Client: My target is a winged helix-turn-helix domain-containing protein from Betaproteobacteria, and my binder is an antibody Fv. How does the starting design sit?

Target: MNRDAQLAAIMKAIPGNESVAQRARLVTALQKLGPITTLEARRHLDVLMPAARIHELRHGQGMNILTHRLLRETEAGNLHSVGVYALHPGKWRGA

Starting design: VH: QVQLLESGGKLVKPGGSLRLSCAASGFNFGDYAMIWIRQAPGKGLEWISYIFARRGTTIYADSLMGRFTISRDNAKNSLYLQMNSLRTEDTAVYYCARKKQGDSISSSSEFFIYHWGQGTLVTVSS VL: DIVMTQSPLSLPVTPGEPASISCRSSQSPPDSDVGPPIEWYLQKPGQSPQLLIYLISIRFSGVPDRFSGSGSGTDFTLKISRVEAEDAGVYYCMQQDLRGLTFGGGTKVEIK

The predicted pose of the binder on its target:
């Protein structure tokens, strides 16, 4: 199953617009698929404000989710970094 | 199955030019960024260049000083490295490589290298 | 350019004992409190490099849990808690940023 199909399956299994549903989709994706870009969170997991949901997971649930920056080509052919959320071992240190 | 096969490595004199090719199969070549990496005999890995899939944006290691040009021909499933003004320190095995994930808008942007060719030896000597 | 400095260059290890490899970046990228994304590769003789760790501390699928990565800022470490004979080879760190990729110089791990 390709990555787009895996993300779509998460959205189908955990629908809804509530913060609790959005957080559940993010946690499922981070645990099953590994690192998730901010673009994937918005486009495929229907999480418009991923940073807010990640903040809640860090501080409310102690999840050690780090934000990395990875190189990505834009549609215009320019390069910039994109935020990537990844679940790491341990607890969130800033909690 | 993903296969990457480099070719074109040979003995070249300093100041010469050489074009390496990498034939790709077993995947949709146009969806993947491609990478050239070299390893001088008995030495470490050195990244040379990266070409993105979508718009074909290129980046190069600064140490090459504009002597090398990466290009791709998606219709031929081929990656190229044009090497000019060759020096003895360019002697190395040259690998083409592909990251594990494609460059699609919906894919992970993980930038780790998973698939490597077998390499082609370039020797620059008088 | 960013320089990645690995130490030691050579690391003889008795089987069953720990090993620790250091990697230092000459810069930390802006807008990152965690530092650059660091990957660790093992290259065994005659083989292509194989991925061990990505994003500083995430083990790639199938990599034994005796391997762990850590660090932040400009200082990063790969640890092997109990070295096995199959762990021999040359270890490379690598980082990426907007200018591209940079490998460390490598650390040769030898089993005594």
């Amino acid at each position: 199953m390709n990555r787009d199909a895996q993300l779509a399956a998460i959205m189908k299994a955990i629908p809804g617009n509530e913060s609790v549903a959005q957080r559940a989709r993010l946690v499922t994706a981070l645990q099953k698929l590994g690192p998730i870009t901010t673009l994937e969170a918005r486009r495929h997991l229907d999480v418009l404000m991923p940073a807010a949901r990640i903040h809640e997971l860090r501080h409310g649930q102690g999840m050690n989710i780090l934000t990395h920056r990875l190189l990505r080509e834009t549609e215009a052919g320019n390069l910039h970094s994109v935020g990537v959320y990844a679940l790491h071992p341990g607890k969130w240190r800033g909690a | 199955q993903v296969q990457l096969l480099e070719s074109g490595g040979k003995l070249v004199k300093p100041g010469g030019s050489l074009r390496l090719s990498c034939a790709a199969s077993g995947f949709n070549f146009g969806d993947y960024a491609m990478i050239w990496i070299r390893q001088a005999p008995g030495k470490g890995l050195e990244w040379i260049s990266y070409i993105f899939a979508r718009r074909g944006t290129t980046i190069y290691a600064d140490s090459l000083m504009g002597r090398f040009t990466i290009s791709r021909d998606n219709a031929k499933n081929s990656l190229y490295l044009q090497m000019n003004s060759l020096r003895t320190e360019d002697t190395a095995v040259y690998y083409c490589a592909r990251k594990k994930q494609g460059d699609s808008i919906s894919s992970s942007s993980e930038f780790f290298i998973y698939h490597w060719g077998q390499g082609t030896l370039v020797t620059v000597s008088s | 350019d960013i320089v990645m400095t690995q130490s030691p260059l050579s690391l003889p290890v008795t089987p069953g004992e720990p090993a620790s490899i250091s990697c230092r970046s000459s810069q930390s990228p802006p807008d990152s409190d965690v530092g650059p994304p660091i990957e660790w590769y093992l290259q065994k003789p005659g083989q292509s490099p194989q991925l061990l760790i990505y994003l500083i501390s995430i083990r790639f699928s199938g990599v034994p849990d005796r391997f762990s990565g850590s660090g932040s800022g400009t200082d990063f470490t790969l640890k092997i808690s109990r070295v096995e004979a199959e762990d021999a080879g040359v270890y490379y760190c690598m980082q990426q940023d907007l200018r591209g990729l940079t490998f460390g110089g490598g650390t040769k791990v030898e089993i005594k």

Consultant: Every structure and outcome here is computed, and none is confirmed by experiment. Numbering runs sequentially along each chain.

Heavy-chain CDR-H2 lies against target Leu71 to Leu79, hydrogen-bonding repeatedly to Glu73, while the CDR-H3 backbone bonds to target Arg72 and Glu40. Light-chain CDR-L2 covers target Pro35, His68 and His88, CDR-L1 touches Leu66 and Leu70, and CDR-L3 reaches Leu70, Leu71, His80 and Ser81. That design is the first incumbent against which variants are compared.

Client: Is predicted binding tighter or looser after heavy-chain I105V with light-chain Y54D?

Consultant: Neither, really. In CDR-H3, Ile105 bonds through its backbone to target Arg72 and packs against Glu75; the smaller valine only grazes Leu39. Framework Tyr54 rests on target Pro35, whereas aspartate finds no steady partner. CDR-L1 gains backbone bonds to target Thr67, which may offset the losses.

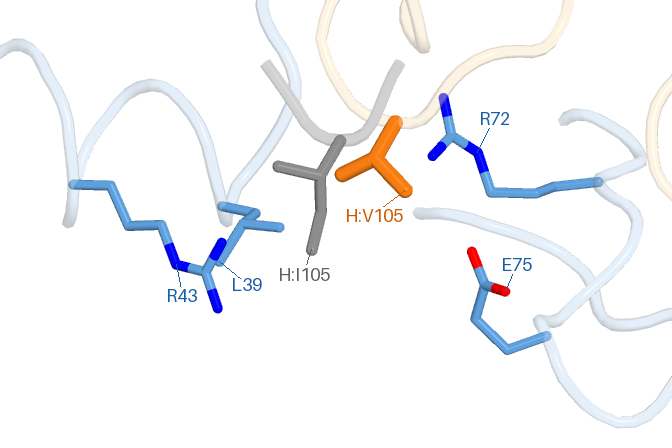
Heavy-chain I105V, old side chain in gray and new in orange, with target Leu39, Arg43, Arg72 and Glu75 in blue. Dashes in these pictures mark polar contacts in a single prediction; only those that persist from model to model count as bonds in the text.

Client: Is a variant with heavy-chain I105Q and S109W predicted to bind more tightly than the incumbent?

Consultant: No, binding is essentially unchanged. Ser109 in CDR-H3 has no stable contact, while the broad tryptophan ring covers target Thr37, Leu70 and Val84. However, Gln105 merely brushes target Arg72, and light-chain Gln96 leaves target Leu70. Gains and losses may cancel.

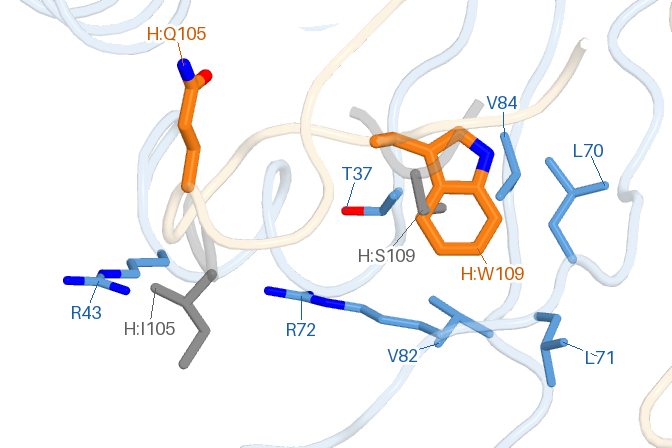
Heavy-chain S109W and I105Q with target Thr37, Leu70, Arg72 and Val84.

Client: Is modelled binding enhanced by light-chain I56H?

Consultant: No, essentially unaltered. Ile56 in CDR-L2 hardly reaches target His68. Histidine packs against it, as two flat rings can, but that extra contact apparently adds little.

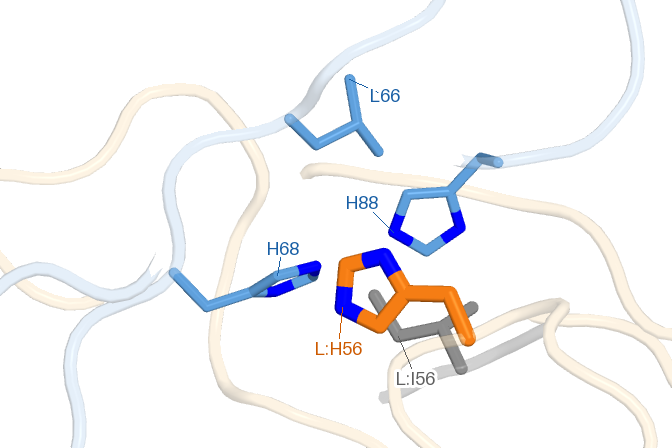
Light-chain I56H near target Leu66, His68 and His88.

Client: How do light-chain Y54F and L55I together change predicted affinity?

Consultant: They probably lower it. Phe54 keeps the tyrosine's contact with target Pro35. In CDR-L2, Ile55 keeps the leucine's contacts with target Pro35 and His68 and adds Ala86. Elsewhere, light-chain Leu98 gains target Leu79 and Gln96 loses Leu70. These contacts don't explain the drop. Isoleucine branches closer to the backbone and may fit less comfortably, but neither substitution can be blamed alone.

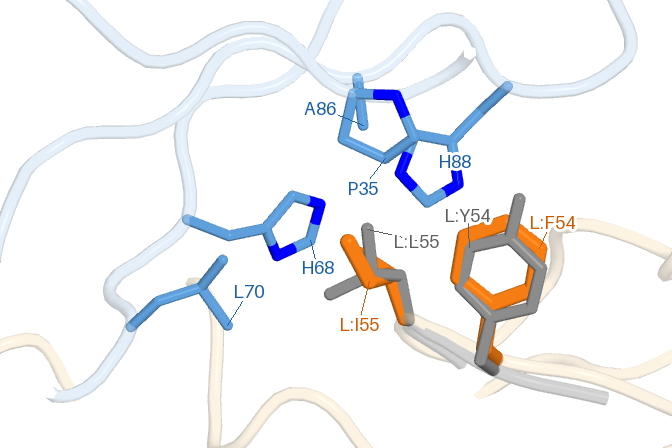
Light-chain L55I and Y54F with target Pro35, His68 and Ala86.

Client: Does heavy-chain G56Y leave predicted binding intact?

Consultant: Yes, essentially untouched. This CDR-H2 position bonds to target Glu73 through its backbone, which tyrosine does just as glycine does. The added ring finds no partner.

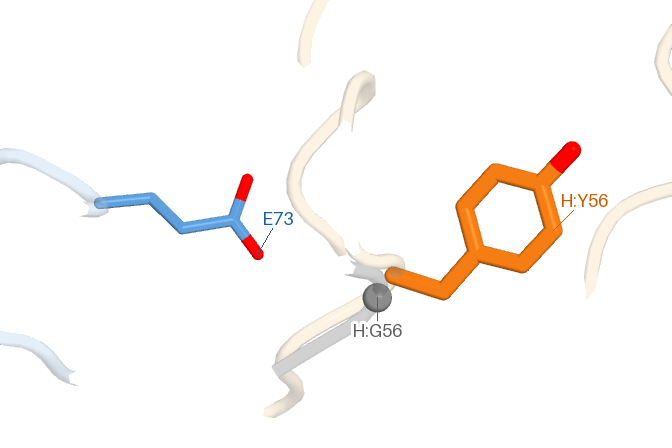
Heavy-chain G56Y beside target Glu73.

Client: Tighter or looser in the predictions after light-chain L55K?

Consultant: Far looser. Leu55 nestles against target Pro35 and His68, but with lysine there is no reliable pose to inspect. A plausible inference is that a charged group is costly to bury where leucine makes nonpolar contact.

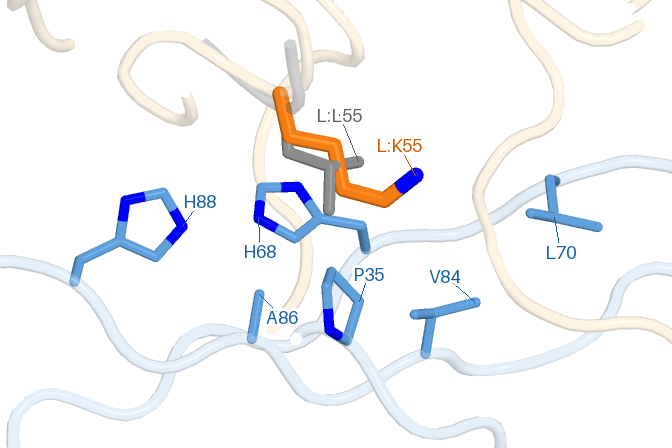
Light-chain L55K with target Pro35, His68, Leu70, Val84, Ala86 and His88.

Client: Is the heavy-chain F52Y variant expected to bind more tightly than the incumbent?

Consultant: No, about equally. Phe52 in CDR-H2 lies on target Leu71, Arg72, Glu73 and Leu79. Tyrosine retains only the last two, and heavy-chain Arg55 stops packing on target Glu75. The hydroxyl gains no hydrogen bond, yet the remaining ring contacts seem sufficient.

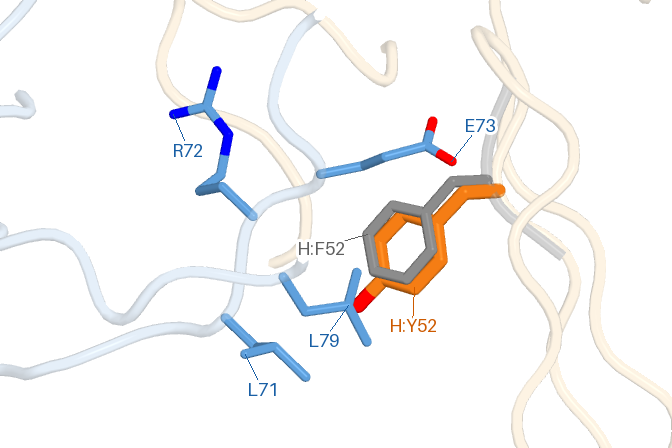
Heavy-chain F52Y against target Leu71, Arg72, Glu73 and Leu79.

Client: Does light-chain L98M enhance computed binding?

Consultant: No, it is practically unaltered. Leu98 in CDR-L3 touches target Leu71, His80 and Ser81. The longer, flexible methionine keeps all three and reaches Leu79, so one hydrophobic side chain seems to serve as well as the other.

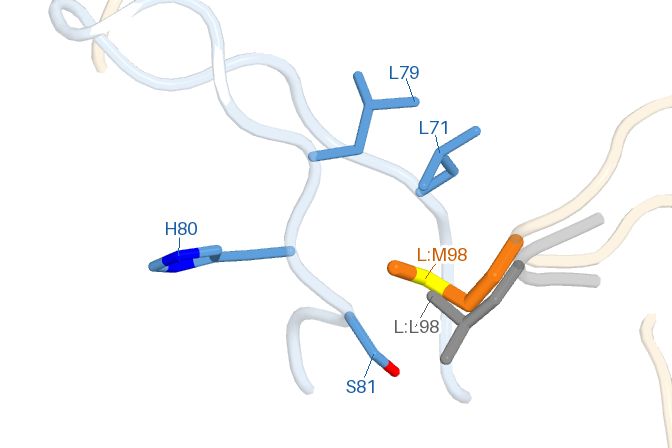
Light-chain L98M with target Leu71, Leu79, His80 and Ser81.

Client: How does light-chain L55D change modelled affinity?

Consultant: It probably lowers it sharply. With aspartate replacing the leucine on target Pro35 and His68, the complex has no dependable pose. Since lysine fares similarly, the likely trouble is burying a charge of either sign.

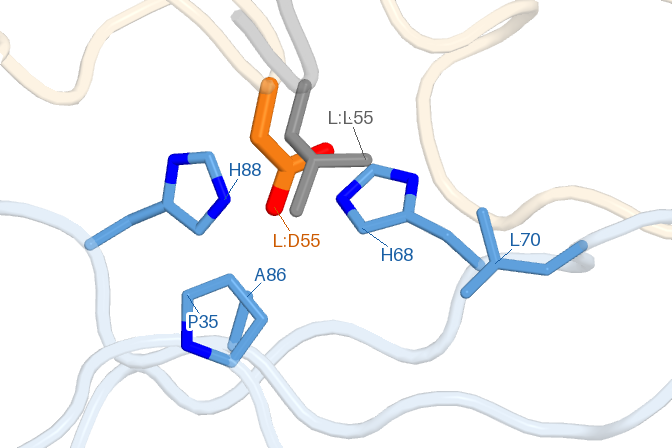
Light-chain L55D with target Pro35, His68, Leu70, Ala86 and His88.

Client: Does light-chain I56E leave expected binding intact?

Consultant: Yes, much as it is. Isoleucine skims target His68, and glutamate skims both His68 and Leu66. CDR-L1 trades its packing on target Leu66 for contacts with Thr67 and His68, without net benefit. Position 56 is probably peripheral enough to leave a charge in water.

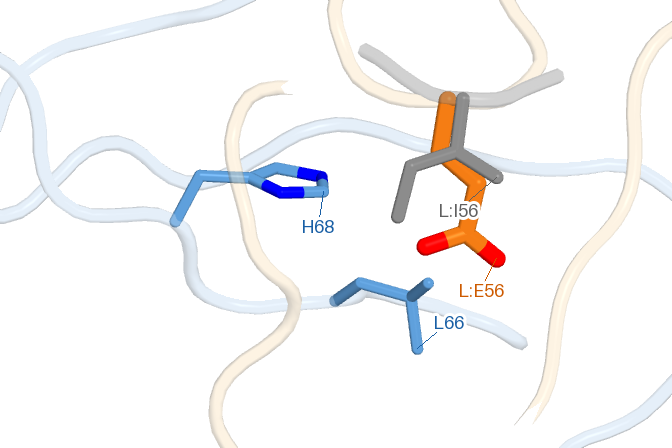
Light-chain I56E near target Leu66 and His68.

Client: Tighter or looser predicted binding after light-chain G35S?

Consultant: Tighter, and this variant becomes the incumbent. Gly35 in CDR-L1 has no consistent contact. Serine packs on target Leu66, pairs backbone to backbone with Thr67, and bonds through its backbone to His68. Meanwhile, light-chain Val34 releases target Leu66, and Tyr54 releases target Pro35.

Serine is less flexible than glycine and may steady the loop against this target strand. Similar backbone bonds appear with I56E without a gain, so the packing or the restraint probably matters too.

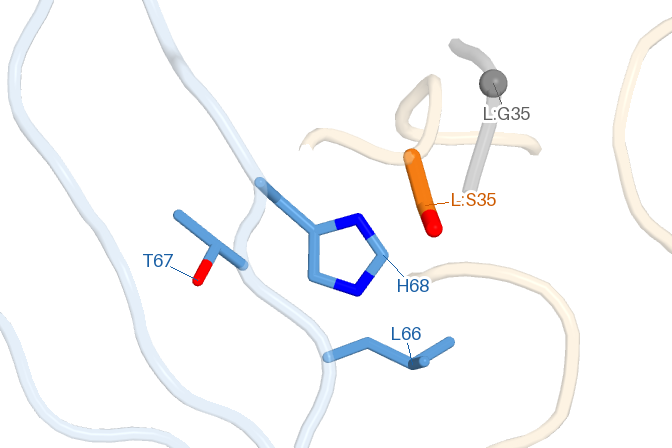
Light-chain G35S with target Leu66, Thr67 and His68, the old binder overlaid on the new pose.

Client: With Ser35 carried forward, is the heavy-chain I105P plus light-chain V34G variant predicted to bind more tightly?

Consultant: No, binding is essentially unchanged. In this incumbent, Ile105 packs on target Leu39 and Val34 on target Arg69. Proline and glycine give those up, only brushing target Asp4 and Thr67 respectively. Possibly in compensation, light-chain Asp31 and Asp33 form salt bridges with target Arg69 and Arg58, and heavy-chain Phe111 meets target Thr37.

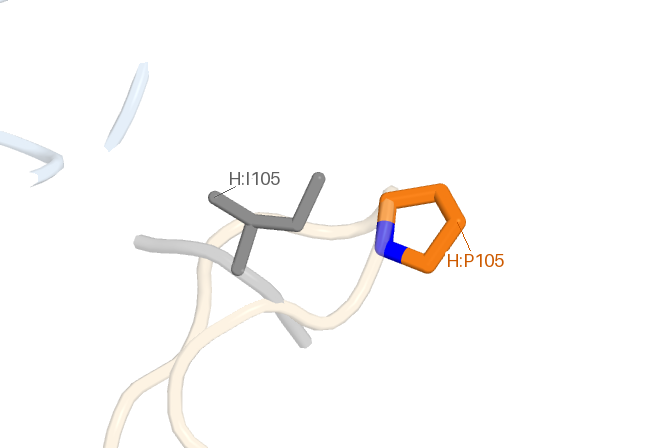
Heavy-chain I105P, the old binder overlaid on the new pose, with no target residue near enough to draw.

Client: Is predicted binding enhanced by light-chain L55Q?

Consultant: No, diminished. Glutamine still packs on target Pro35 and His68, and those residues also gain contacts from heavy-chain Ser109 and light-chain Pro37 respectively. The contacts alone don't account for the decline. I infer that a polar amide suits this spot less than leucine, though better than a full charge.

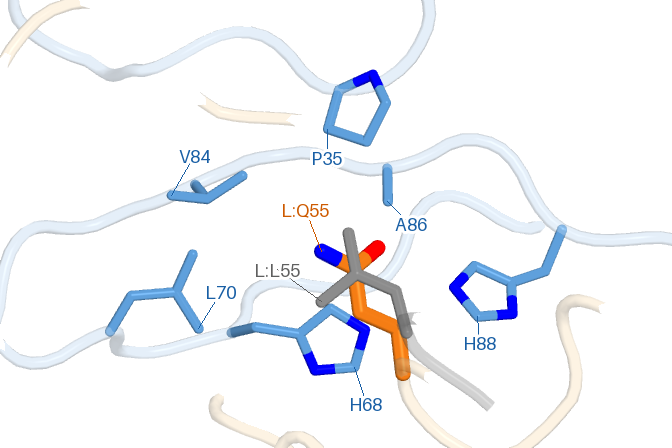
Light-chain L55Q with target Pro35, His68 and their neighbors.

Client: How does light-chain L98V change computed affinity?

Consultant: It probably leaves it unchanged. Leucine here touches target Ser81, and the shorter valine touches Leu71 instead. Taken with methionine, that suggests the position tolerates hydrophobic side chains of several sizes.

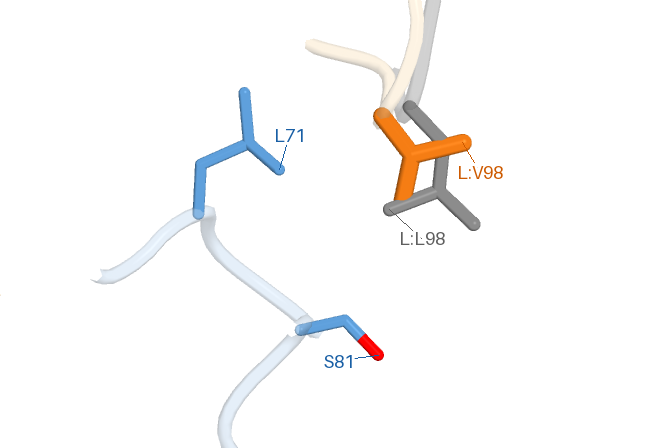
Light-chain L98V beside target Leu71 and Ser81.

Client: Does light-chain I58F leave modelled binding intact?

Consultant: Yes, and it improves it, giving a new incumbent. Ile58 in CDR-L2 packs on target Pro35 and His88. Phenylalanine keeps both and extends to Ala86, while light-chain Asp33 gains a salt bridge with target Arg58. An aromatic face suits proline and histidine rings, so fuller coverage of this patch is a likely reason.

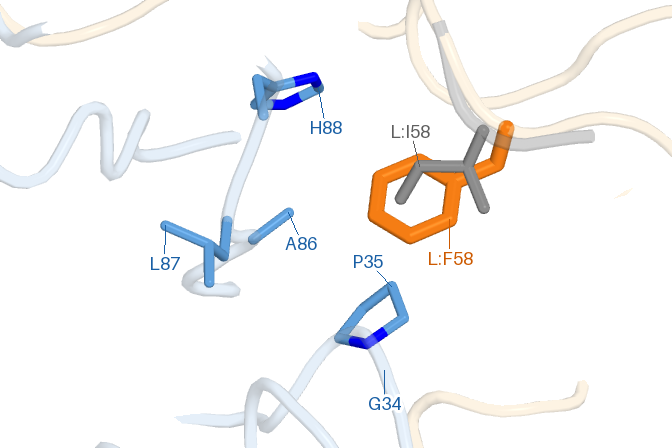
Light-chain I58F with target Pro35, Ala86 and His88.

Client: Keeping Ser35 and Phe58, is predicted binding tighter or looser after heavy-chain I105D?

Consultant: Neither, really. The isoleucine's backbone bond to target Arg72 gives way to packing and a salt bridge with Arg43, and light-chain Val34 picks up target Arg69. An exposed ion pair competes with water, which may explain why it yields so little.

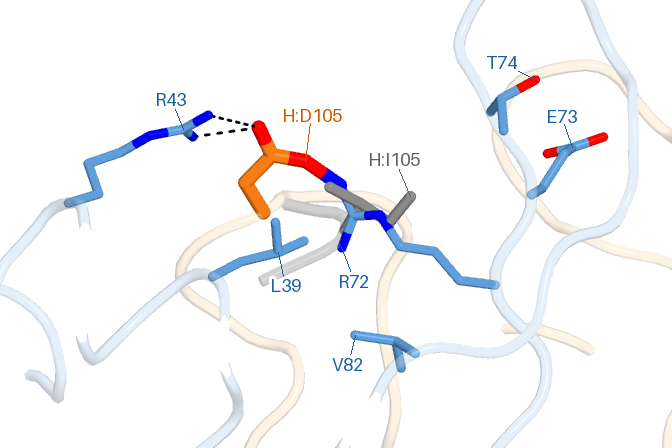
Heavy-chain I105D with target Leu39, Arg43 and Arg72.

Client: Is a variant with heavy-chain A53P and D103Y expected to bind more tightly than the incumbent?

Consultant: Yes, it binds more tightly in the predictions, and both substitutions are kept. In CDR-H2, Ala53 scarcely meets target Glu73, whereas proline packs against it. In CDR-H3, Asp103 has no lasting contact, whereas tyrosine lies against target Leu39, Thr74, His80 and Val82 and bonds through its backbone to Glu75.

Heavy-chain Arg54, Gln101 and Gly102 also gain contacts with target Arg72 or Glu73, although Phe52 and Arg55 lose some. The tyrosine plausibly fills a partly hydrophobic patch and the proline may stiffen its loop, but their contributions cannot be separated.

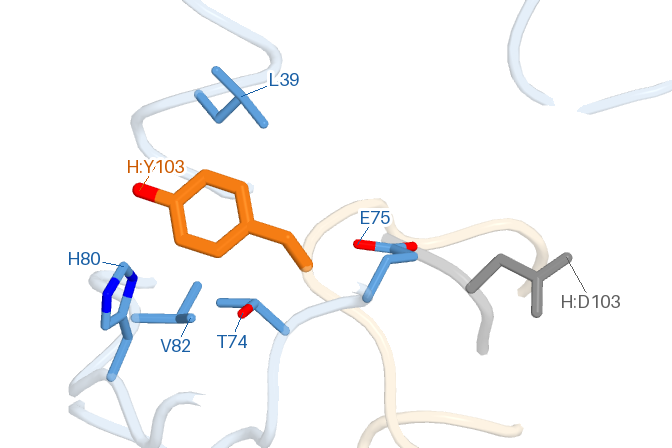
Heavy-chain D103Y with target Leu39, Thr74, Glu75, His80 and Val82, the old binder overlaid on the new pose.

Client: Which design is best overall?

Consultant: That last one, combining light-chain G35S and I58F with heavy-chain A53P and D103Y. Its predicted binding is far better than the starting design's, and its interface is modelled with confidence.

Final design: VH: QVQLLESGGKLVKPGGSLRLSCAASGFNFGDYAMIWIRQAPGKGLEWISYIFPRRGTTIYADSLMGRFTISRDNAKNSLYLQMNSLRTEDTAVYYCARKKQGYSISSSSEFFIYHWGQGTLVTVSS VL: DIVMTQSPLSLPVTPGEPASISCRSSQSPPDSDVSPPIEWYLQKPGQSPQLLIYLISFRFSGVPDRFSGSGSGTDFTLKISRVEAEDAGVYYCMQQDLRGLTFGGGTKVEIK

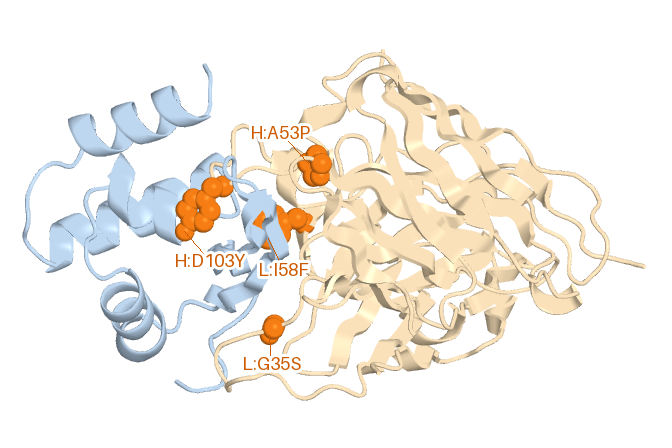
The final complex, target in pale blue and binder in pale orange, with side chains that differ from the start as orange spheres.

Client: What does this target want from a binder?

Consultant: The predictions favor nonpolar cover around target Pro35, His68, Ala86 and His88, with leucine at light-chain 55 and phenylalanine at 58. They favor serine over glycine at light-chain 35, where the backbone pairs with target Thr67, alongside Asp33 bridging to target Arg58.

In the heavy chain, they favor Pro53 and Tyr103 as a pair, with the tyrosine against target Leu39, Thr74, His80 and Val82. The final model also has an aromatic ring at heavy-chain 52 on target Leu79, Phe111 on target Pro35, Leu70 and Val84, and salt bridges from Arg54 to target Glu73 and Glu110 to target Arg72. Of those positions, only 52 is varied.

Heavy-chain 56 and 105 and light-chain 56 appear tolerant, and light-chain 98 accepts each hydrophobic side chain tried, so an extra contact there need not help. The predictions argue against combining light-chain Y54F with L55I, against glutamine at light-chain 55, and most strongly against either charge at that position.